Antibody Fv design against a Vagococcus DUF1659 domain-containing protein

Target sequence: MKQWESTSLEVYFDVEGETSPKKVSLRNVVQEPEEEAVKGLGQTLGTLSPEEQSYNSSVIVNKSRVL

Starting Fv, with VH and VL each numbered sequentially: VH: EVQLLESGGGLVQPGGSLRLSCAASGFTSDFYVETWVRQAPGKGLEWVSSIIVIEDYTYYADSVKGRFTISRDNSKNTLYLQMNSLRAEDTAVYYCAKLSLGPDTPHLQYLWGRGTLVTVSS VL: DIQMTQSPSSLSASVGDRVTITCRASQSINNYLNWYQQKPGKAPKLLIYAASSLQSGVPSRFSGSGSGTDFTLTISSLQPEDFATYYCQQLYSVPWTFGQGTKLEIK

Computed backbone of the complex, before any changes:
Amino acid sequence: MKQWESTSLEVYFDVEGETSPKKVSLRNVVQEPEEEAVKGLGQTLGTLSPEEQSYNSSVIVNKSRVL
Amino acid sequence: EVQLLESGGGLVQPGGSLRLSCAASGFTSDFYVETWVRQAPGKGLEWVSSIIVIEDYTYYADSVKGRFTISRDNSKNTLYLQMNSLRAEDTAVYYCAKLSLGPDTPHLQYLWGRGTLVTVSS
Amino acid sequence: DIQMTQSPSSLSASVGDRVTITCRASQSINNYLNWYQQKPGKAPKLLIYAASSLQSGVPSRFSGSGSGTDFTLTISSLQPEDFATYYCQQLYSVPWTFGQGTKLEIK
Repeated sequence: MKQWESTSLEVYFDVEGETSPKKVSLRNVVQEPEEEAVKGLGQTLGTLSPEEQSYNSSVIVNKSRVL
Repeated sequence: EVQLLESGGGLVQPGGSLRLSCAASGFTSDFYVETWVRQAPGKGLEWVSSIIVIEDYTYYADSVKGRFTISRDNSKNTLYLQMNSLRAEDTAVYYCAKLSLGPDTPHLQYLWGRGTLVTVSS
Repeated sequence: DIQMTQSPSSLSASVGDRVTITCRASQSINNYLNWYQQKPGKAPKLLIYAASSLQSGVPSRFSGSGSGTDFTLTISSLQPEDFATYYCQQLYSVPWTFGQGTKLEIK
């Protein structure tokens, strides 16, 4: 039996002039967030970057305990 | 049930200073972006400043750059706006707004406080 | 800075009417647009994010559409509680500018 414990997001941005993507980790996310809400959050965070950053994607990370 | 509460508004002379605070009550989720928006009497909404909580990056409207400072106290989970060199055109209701993804809905939550009035006049 | 222009500035309508409010950006903002409702003496309330995504707790009679520069908020059948001022806001780049507002009044 699996018991959900937490969900987090790993939000990735492409940064112009850099060889690896930037990652921002967000905790205490609702279980099963809507796809559009995840994209909206990532896009909003991307627009607050200094410059030359674009939203790439998010990874939803679920943690469950097997009893 | 979740509320944002602004405080610190009031009457101040031109050139004076005020510090606004915004605290969350009843909240268990993290906020990711926190924002000040103001509204002059009888006028529309104006974005003032935002902070990305995890990266501590700050952004300001041109009209307030160099005079206002947005900050957080992470231990108190409280948002601040330090307003210096106040002018008559800064007179407005100041709202805080905070962006979250959780805990009660799979949608974005963009919560707003009730506002605090700042009046700058002689 | 990206300017946001709403039209109309004000609108009179009756309960049951279908209402359309438009918002135009001075440059493309993709779908990075929010719609807010504000009643007198109250804080704004988010209705729509990402141009078309309905916020939790907002009645389904509200809908948003558009991308690029032209956006529309539609109320399919007005209710008495919908008489308010509506604002759009672009979140494509700072400063995150608002439209000037549209006041929706009872006819």

All structures and binding effects described here are computed predictions, not measurements.

Step 1. The variant carrying VH Y32D, L101F and P103R with VL Y49V is predicted to bind far less strongly than the starting design, which remains the running best. No reliable pose emerges. Beforehand, VH Y32 lies against target L26 and L41, VH L101 sits among target V29, P33, A37, V38 and L41, and VL Y49 covers target A37, while VH P103 only grazes target V30. A charged aspartate beside leucines is a plausible liability, but no mutation can be singled out.

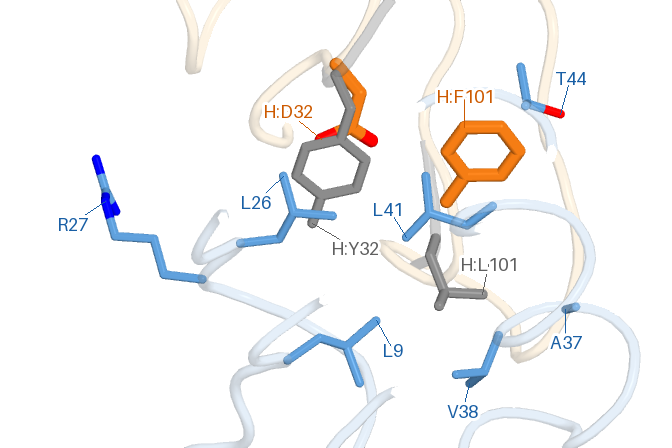
VH L101F and Y32D near target L26, A37, V38 and L41, with old side chains gray, new ones orange and target residues blue. Each close-up shows one of several predicted models, with close polar atoms joined by dashes; the discussion ignores those that don't recur across predictions.

Step 2. For VH S50T, Y57F, L101N and L108H together, the predicted effect on binding is strongly unfavorable, and the Fv cannot be placed with confidence. In the running best, VH S50 skims target L48, VH Y57 rests on target P50, and VH L108 lies along target A37, G40 and L41. Making both CDR-H3 leucines polar may leave a hydrophobic surface poorly matched, though the CDR-H2 changes could also contribute.

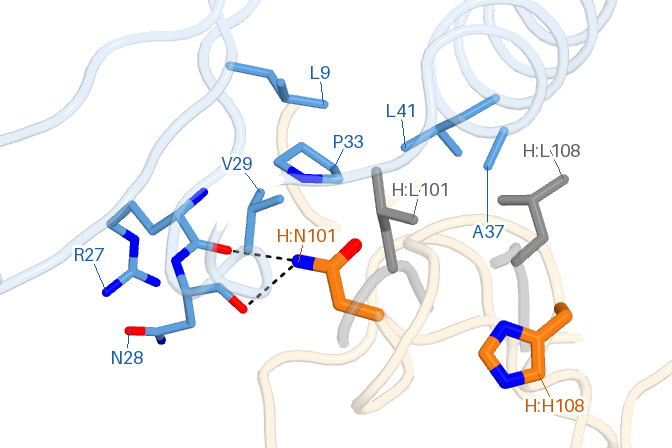
VH L101N and L108H near target V29, P33, A37 and L41.

Step 3. VH I54N, L99P and D104N are combined with VL L91T, and predicted binding worsens greatly. The model yields no dependable complex. Originally, VH L99 meets target L41 and T44, and the backbone of VL L91 hydrogen-bonds to target T47. VH I54 only brushes the target, and VH D104 makes no lasting contact. Proline could distort the base of CDR-H3, but its effect is not separated from the rest.

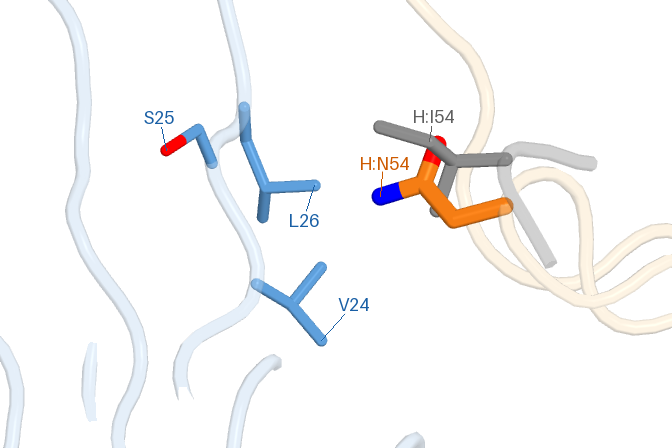
VH I54N beside target V24, S25 and L26.

Step 4. The predicted interaction between the target and the VL N31R variant is essentially unaffected, so the starting design stays. This CDR-L1 position trades a glancing contact with target Q43 for an equally faint one with target E36. Elsewhere, VL Y32 and L91 lose their contacts with target T47, and VH L108 leaves target G40. The arginine comes near an opposite charge without forming a salt bridge.

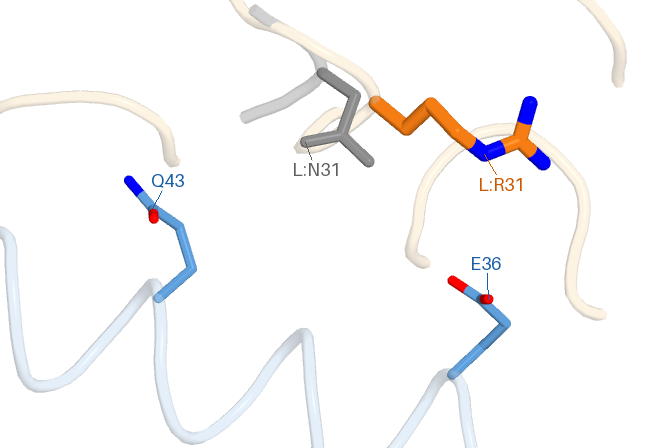
VL N31R with target E36 and Q43.

Step 5. With VH I54V, the predicted interaction is reinforced, and this variant becomes the running best. Isoleucine at this CDR-H2 position lightly touches target V24 and S25, and valine does the same while also grazing target L26. The shorter branched side chain may sit more comfortably against this strand, but such faint contacts do not really explain the gain.

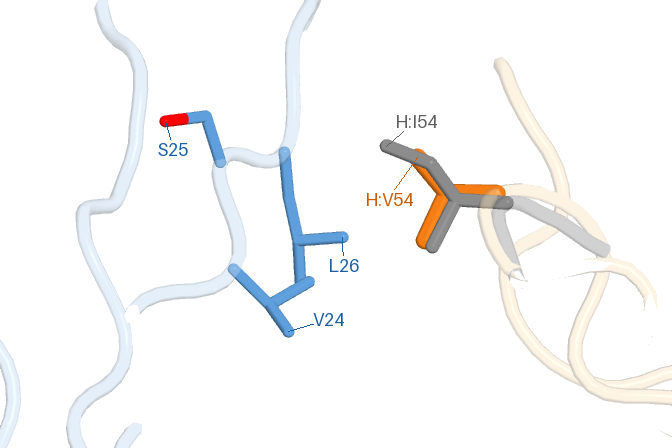
VH I54V beside target V24, S25 and L26.

Step 6. The binder is modified by VL Y49A, and its predicted affinity falls, so the mutation is dropped. The framework tyrosine covers target A37, whereas alanine has no stable contact. VH L101 also loses target A37, VH S50 loses target L48, and VL W96 loses a hydrogen bond to target T47. New contacts from VH V54 to target V24 and VH H107 to target E34 do not compensate. The ring probably helps seat the Fv on the target helix.

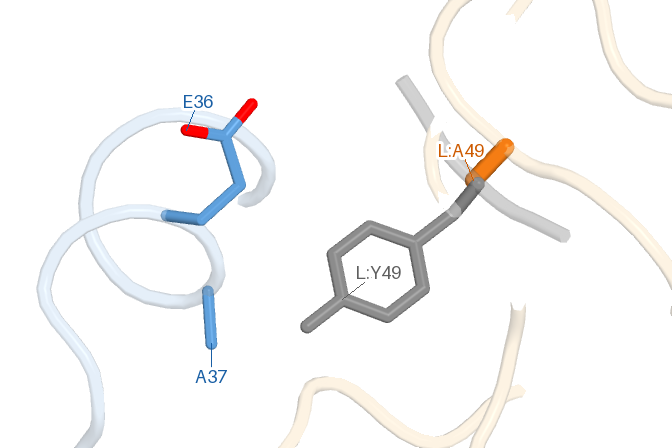
VL Y49A facing target E36 and A37.

Step 7. The variant with VH D30W, V33H, L101F and L108R is expected to bind far less strongly than the running best, and its pose is unresolved. Before the change, VH D30 forms a salt bridge with target R27 and a hydrogen bond with target N28, and tryptophan cannot supply that charge. VH V33 and L108 lie against target L48 and L41 respectively, where polar replacements seem ill-suited. As in step 1, the contribution of VH L101F is unknown.

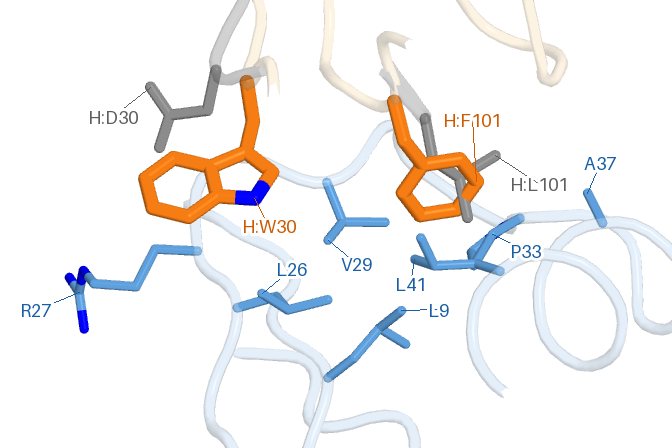
VH L101F and D30W near target R27, V29, P33 and L41.

Step 8. For VH G102L, the computed effect on binding is strongly unfavorable. Both glycine and leucine make only marginal contact with target V30, but the neighboring VH L101 loses its backbone hydrogen bond to that residue and its packing against target P33. VH S50 also parts from target L48. Glycine permits backbone shapes that leucine resists, so it likely lets CDR-H3 position VH L101, and it is retained.

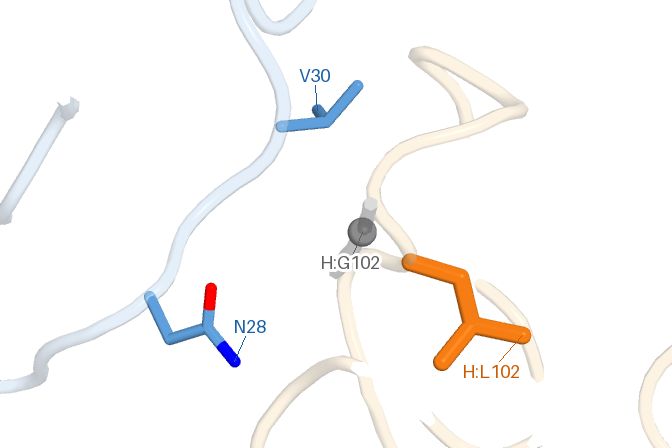
VH G102L near target N28 and V30.

Step 9. VL N31R is applied again, now alongside VH V54, and predicted binding worsens. The running best is unchanged. Where asparagine grazes target Q43, arginine this time forms a salt bridge with target E36. However, VH L101 loses target A37 and VL Y32 loses target T47. Taken with step 4, this suggests that an exposed charge pair here offers too little to pay for disturbed packing.

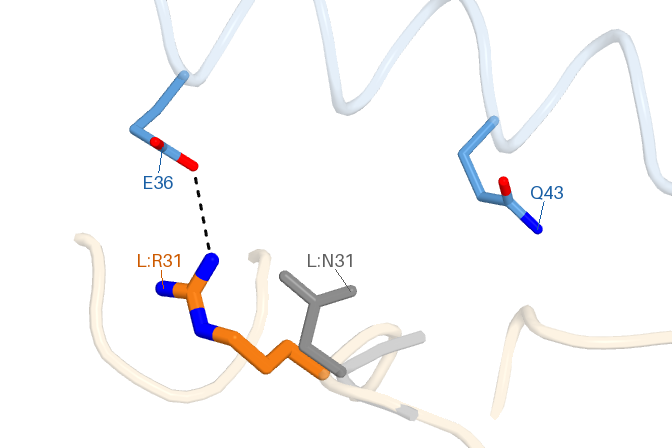
VL N31R with target E36 and Q43.

Step 10. When VH I52H and P106N are joined by VL L91Q and W96F, the predicted interaction benefits, and all four are carried forward. VH H52 keeps the isoleucine's packing against target L45 and L48. VH N106 retains contact with target P33 and the backbone hydrogen bond to target E34, exchanging packing on E34 for a hydrogen bond to the backbone of target E32. In CDR-L3, VL Q91 hydrogen-bonds to target T44, replacing a backbone bond to target T47. VL F96 still covers target T44 and L48, and now packs against T47 instead of hydrogen-bonding to it. Elsewhere, VH V54 settles on target V24 and VH Y59 loses its bond to the target L48 backbone. The gain cannot be assigned to one mutation.

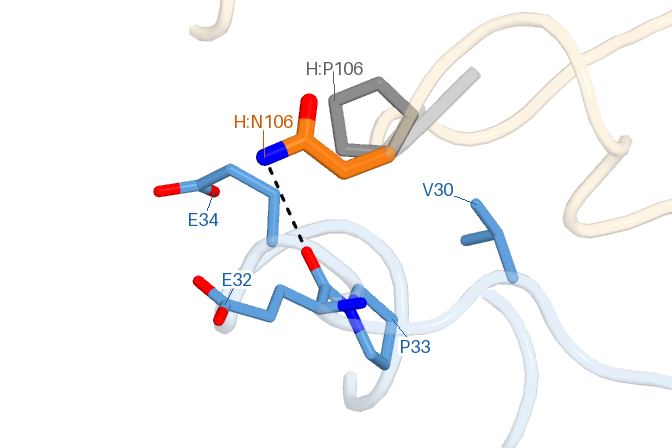
VH P106N beside target E32, P33 and E34.

Step 11. With VH E55Y, Y59F and P103Y plus VL Y49F, the predicted interaction is undermined, and none is kept. VH Y55 gives up the salt bridge with target K22 for packing on K22 and V24 and a hydrogen bond to the target K23 backbone. VH F59 still contacts target L48 and S49 but lacks the hydroxyl that bonds to the S49 backbone. VH Y103 remains peripheral, and VL F49 keeps the tyrosine's contacts. The lost polar pairings are plausible causes, though neither is tested alone.

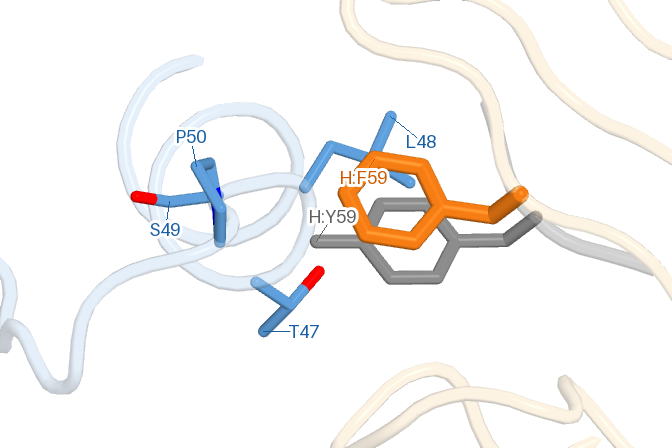
VH Y59F near target L48, S49 and P50.

Step 12. VH N106P restores the original proline, and predicted affinity rises, making this the running best. The hydrogen bond to target E32 disappears, packing on target E34 returns, and the backbone bond to E34 persists. VH Y57 gains a hydrogen bond to target K22, VL A50 meets target E36, and the VL V94 backbone bonds to target T47. Proline may hold CDR-H3 in a useful shape. The gain in step 10 therefore seems to come from the other three mutations as a group.

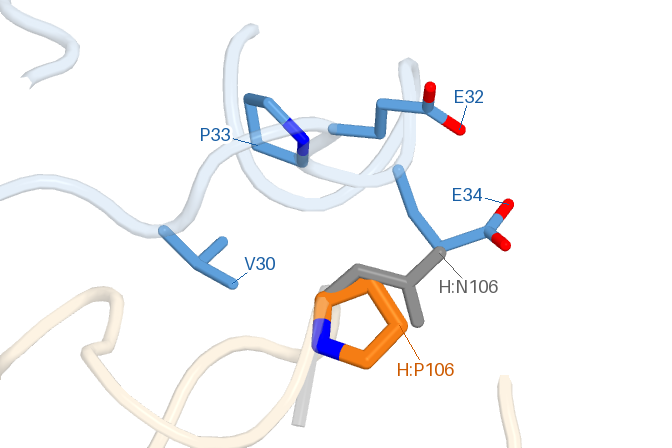
VH N106P beside target E32, P33 and E34.

Step 13. The VH L101T variant is predicted to bind less strongly than the running best, so leucine stays. Leucine reaches target V29, P33, A37, V38 and L41 and makes a backbone hydrogen bond with target V30, whereas threonine keeps only V29. VH Y57 also loses its bond to target K22. A short, partly polar side chain apparently cannot fill this hydrophobic pocket between loop and helix.

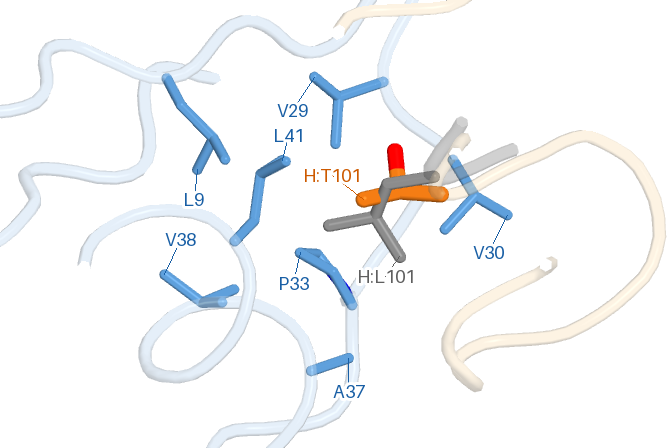
VH L101T among target V29, V30, P33, A37, V38 and L41.

Step 14. For VH L99F, the modelled effect on binding is unfavorable, and it is not adopted. Leucine now only skims target L41 and T44, while phenylalanine presses against T44. VH D30 gains a salt bridge with target R27 and the VL Y92 backbone bonds to target T47, but VL V94 loses its bond to T47 and VH L101 loses target P33. Extra bulk at the base of CDR-H3 may shift the loop from its preferred seat.

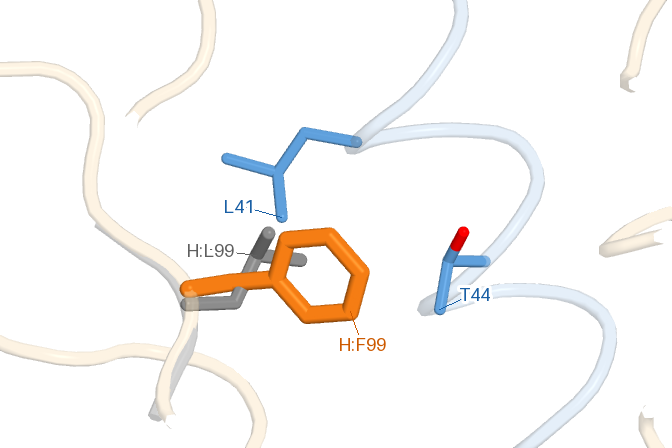
VH L99F against target L41 and T44.

Step 15. VL A50Y is introduced in CDR-L2, and predicted binding holds about level, leaving the running best in place. Alanine contacts target E36, while tyrosine reaches target G40 instead. The VL Y92 backbone gains a bond to target T47, but VL Y32 loses target G40, VL N31 loses its hydrogen bond to target E36, and VH V33 loses target T44. The ring appears to redistribute contacts without a net gain.

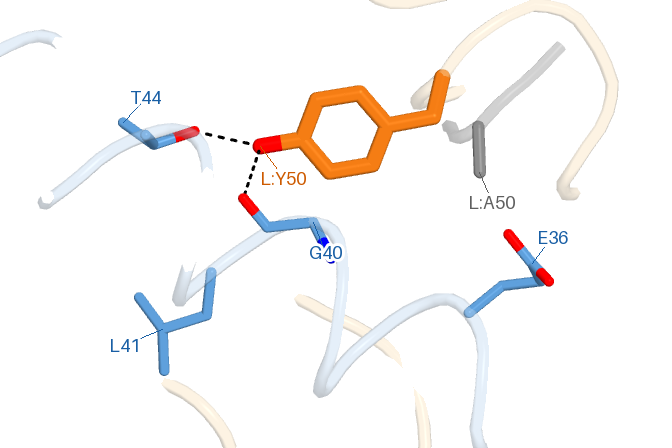
VL A50Y near target E36, G40 and T44.

Step 16. When VH Y32L and Y57V are combined with VL S93V and V94Q, the predicted interaction suffers greatly, and no trustworthy pose remains. In the running best, VH Y32 lies on target L26 and L41 and bonds to the target R27 backbone, while VH Y57 spans target L48, S49 and P50 and bonds to target K22. Leucine and valine offer neither rings nor hydroxyls, which may matter. VL S93 and V94 both adjoin target T47, however, and their replacement could share the cost.

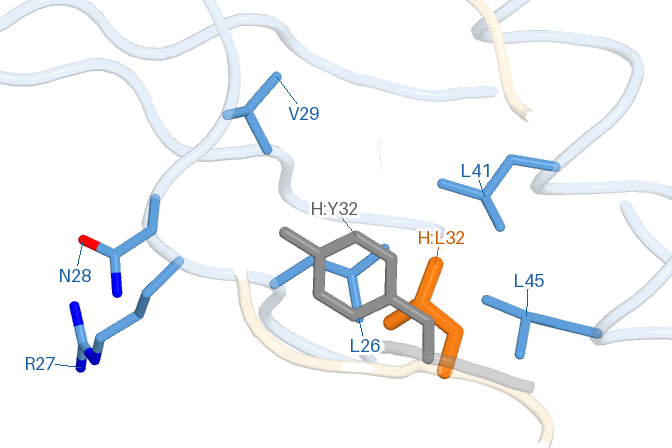
VH Y32L, with the variant laid onto the earlier design's pose, near target L26, R27 and L41.

The overall best is the design from step 12, carrying VH I52H and I54V with VL L91Q and W96F. It has a confidently modelled interface and is predicted to bind far better than the starting Fv.

Final sequence: VH: EVQLLESGGGLVQPGGSLRLSCAASGFTSDFYVETWVRQAPGKGLEWVSSIHVVEDYTYYADSVKGRFTISRDNSKNTLYLQMNSLRAEDTAVYYCAKLSLGPDTPHLQYLWGRGTLVTVSS VL: DIQMTQSPSSLSASVGDRVTITCRASQSINNYLNWYQQKPGKAPKLLIYAASSLQSGVPSRFSGSGSGTDFTLTISSLQPEDFATYYCQQQYSVPFTFGQGTKLEIK

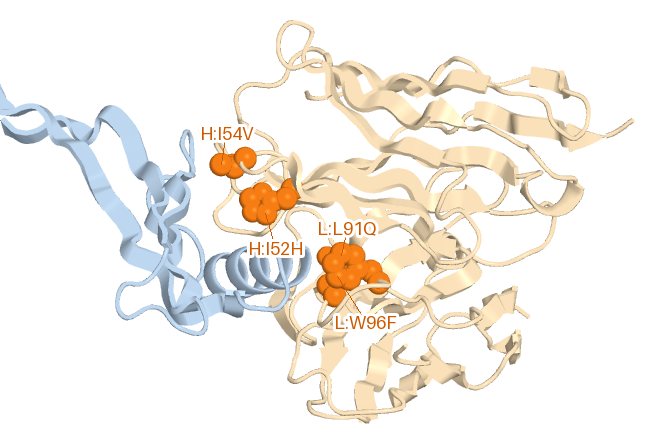
The final complex, with the target pale blue, the binder pale orange and side chains that differ from the start shown as orange spheres.

The predictions favor a binder that covers the hydrophobic face of the target helix running from E36 to L48, together with the loop before it. In CDR-H3, they favor leucine at VH 101 to fill the pocket around target V29, V38 and L41, glycine at VH 102 beside it, and proline at VH 106 against target P33 and E34. VH V33, VH H52 and VL F96 surround target L48, although the evidence for the latter two comes only as a group with VL Q91. A ring at VL 49 suits target A37, and valine is preferred to isoleucine at VH 54, beside target V24.

Around this core, the favored design keeps tyrosines at VH 32, 57 and 59, each combining packing with a hydrogen bond. It also keeps VH D30 at target N28 and VH E55 paired with target K22. Support for these residues rests on modelled contacts and combined mutations.

The predictions argue against threonine at VH 101, leucine at VH 102, asparagine at VH 106, phenylalanine at VH 99 and alanine at VL 49. Arginine at VL 31 and tyrosine at VL 50 bring no predicted benefit. Overall, a new contact is not expected to help when it costs the packing and backbone hydrogen bonds that seat CDR-H3.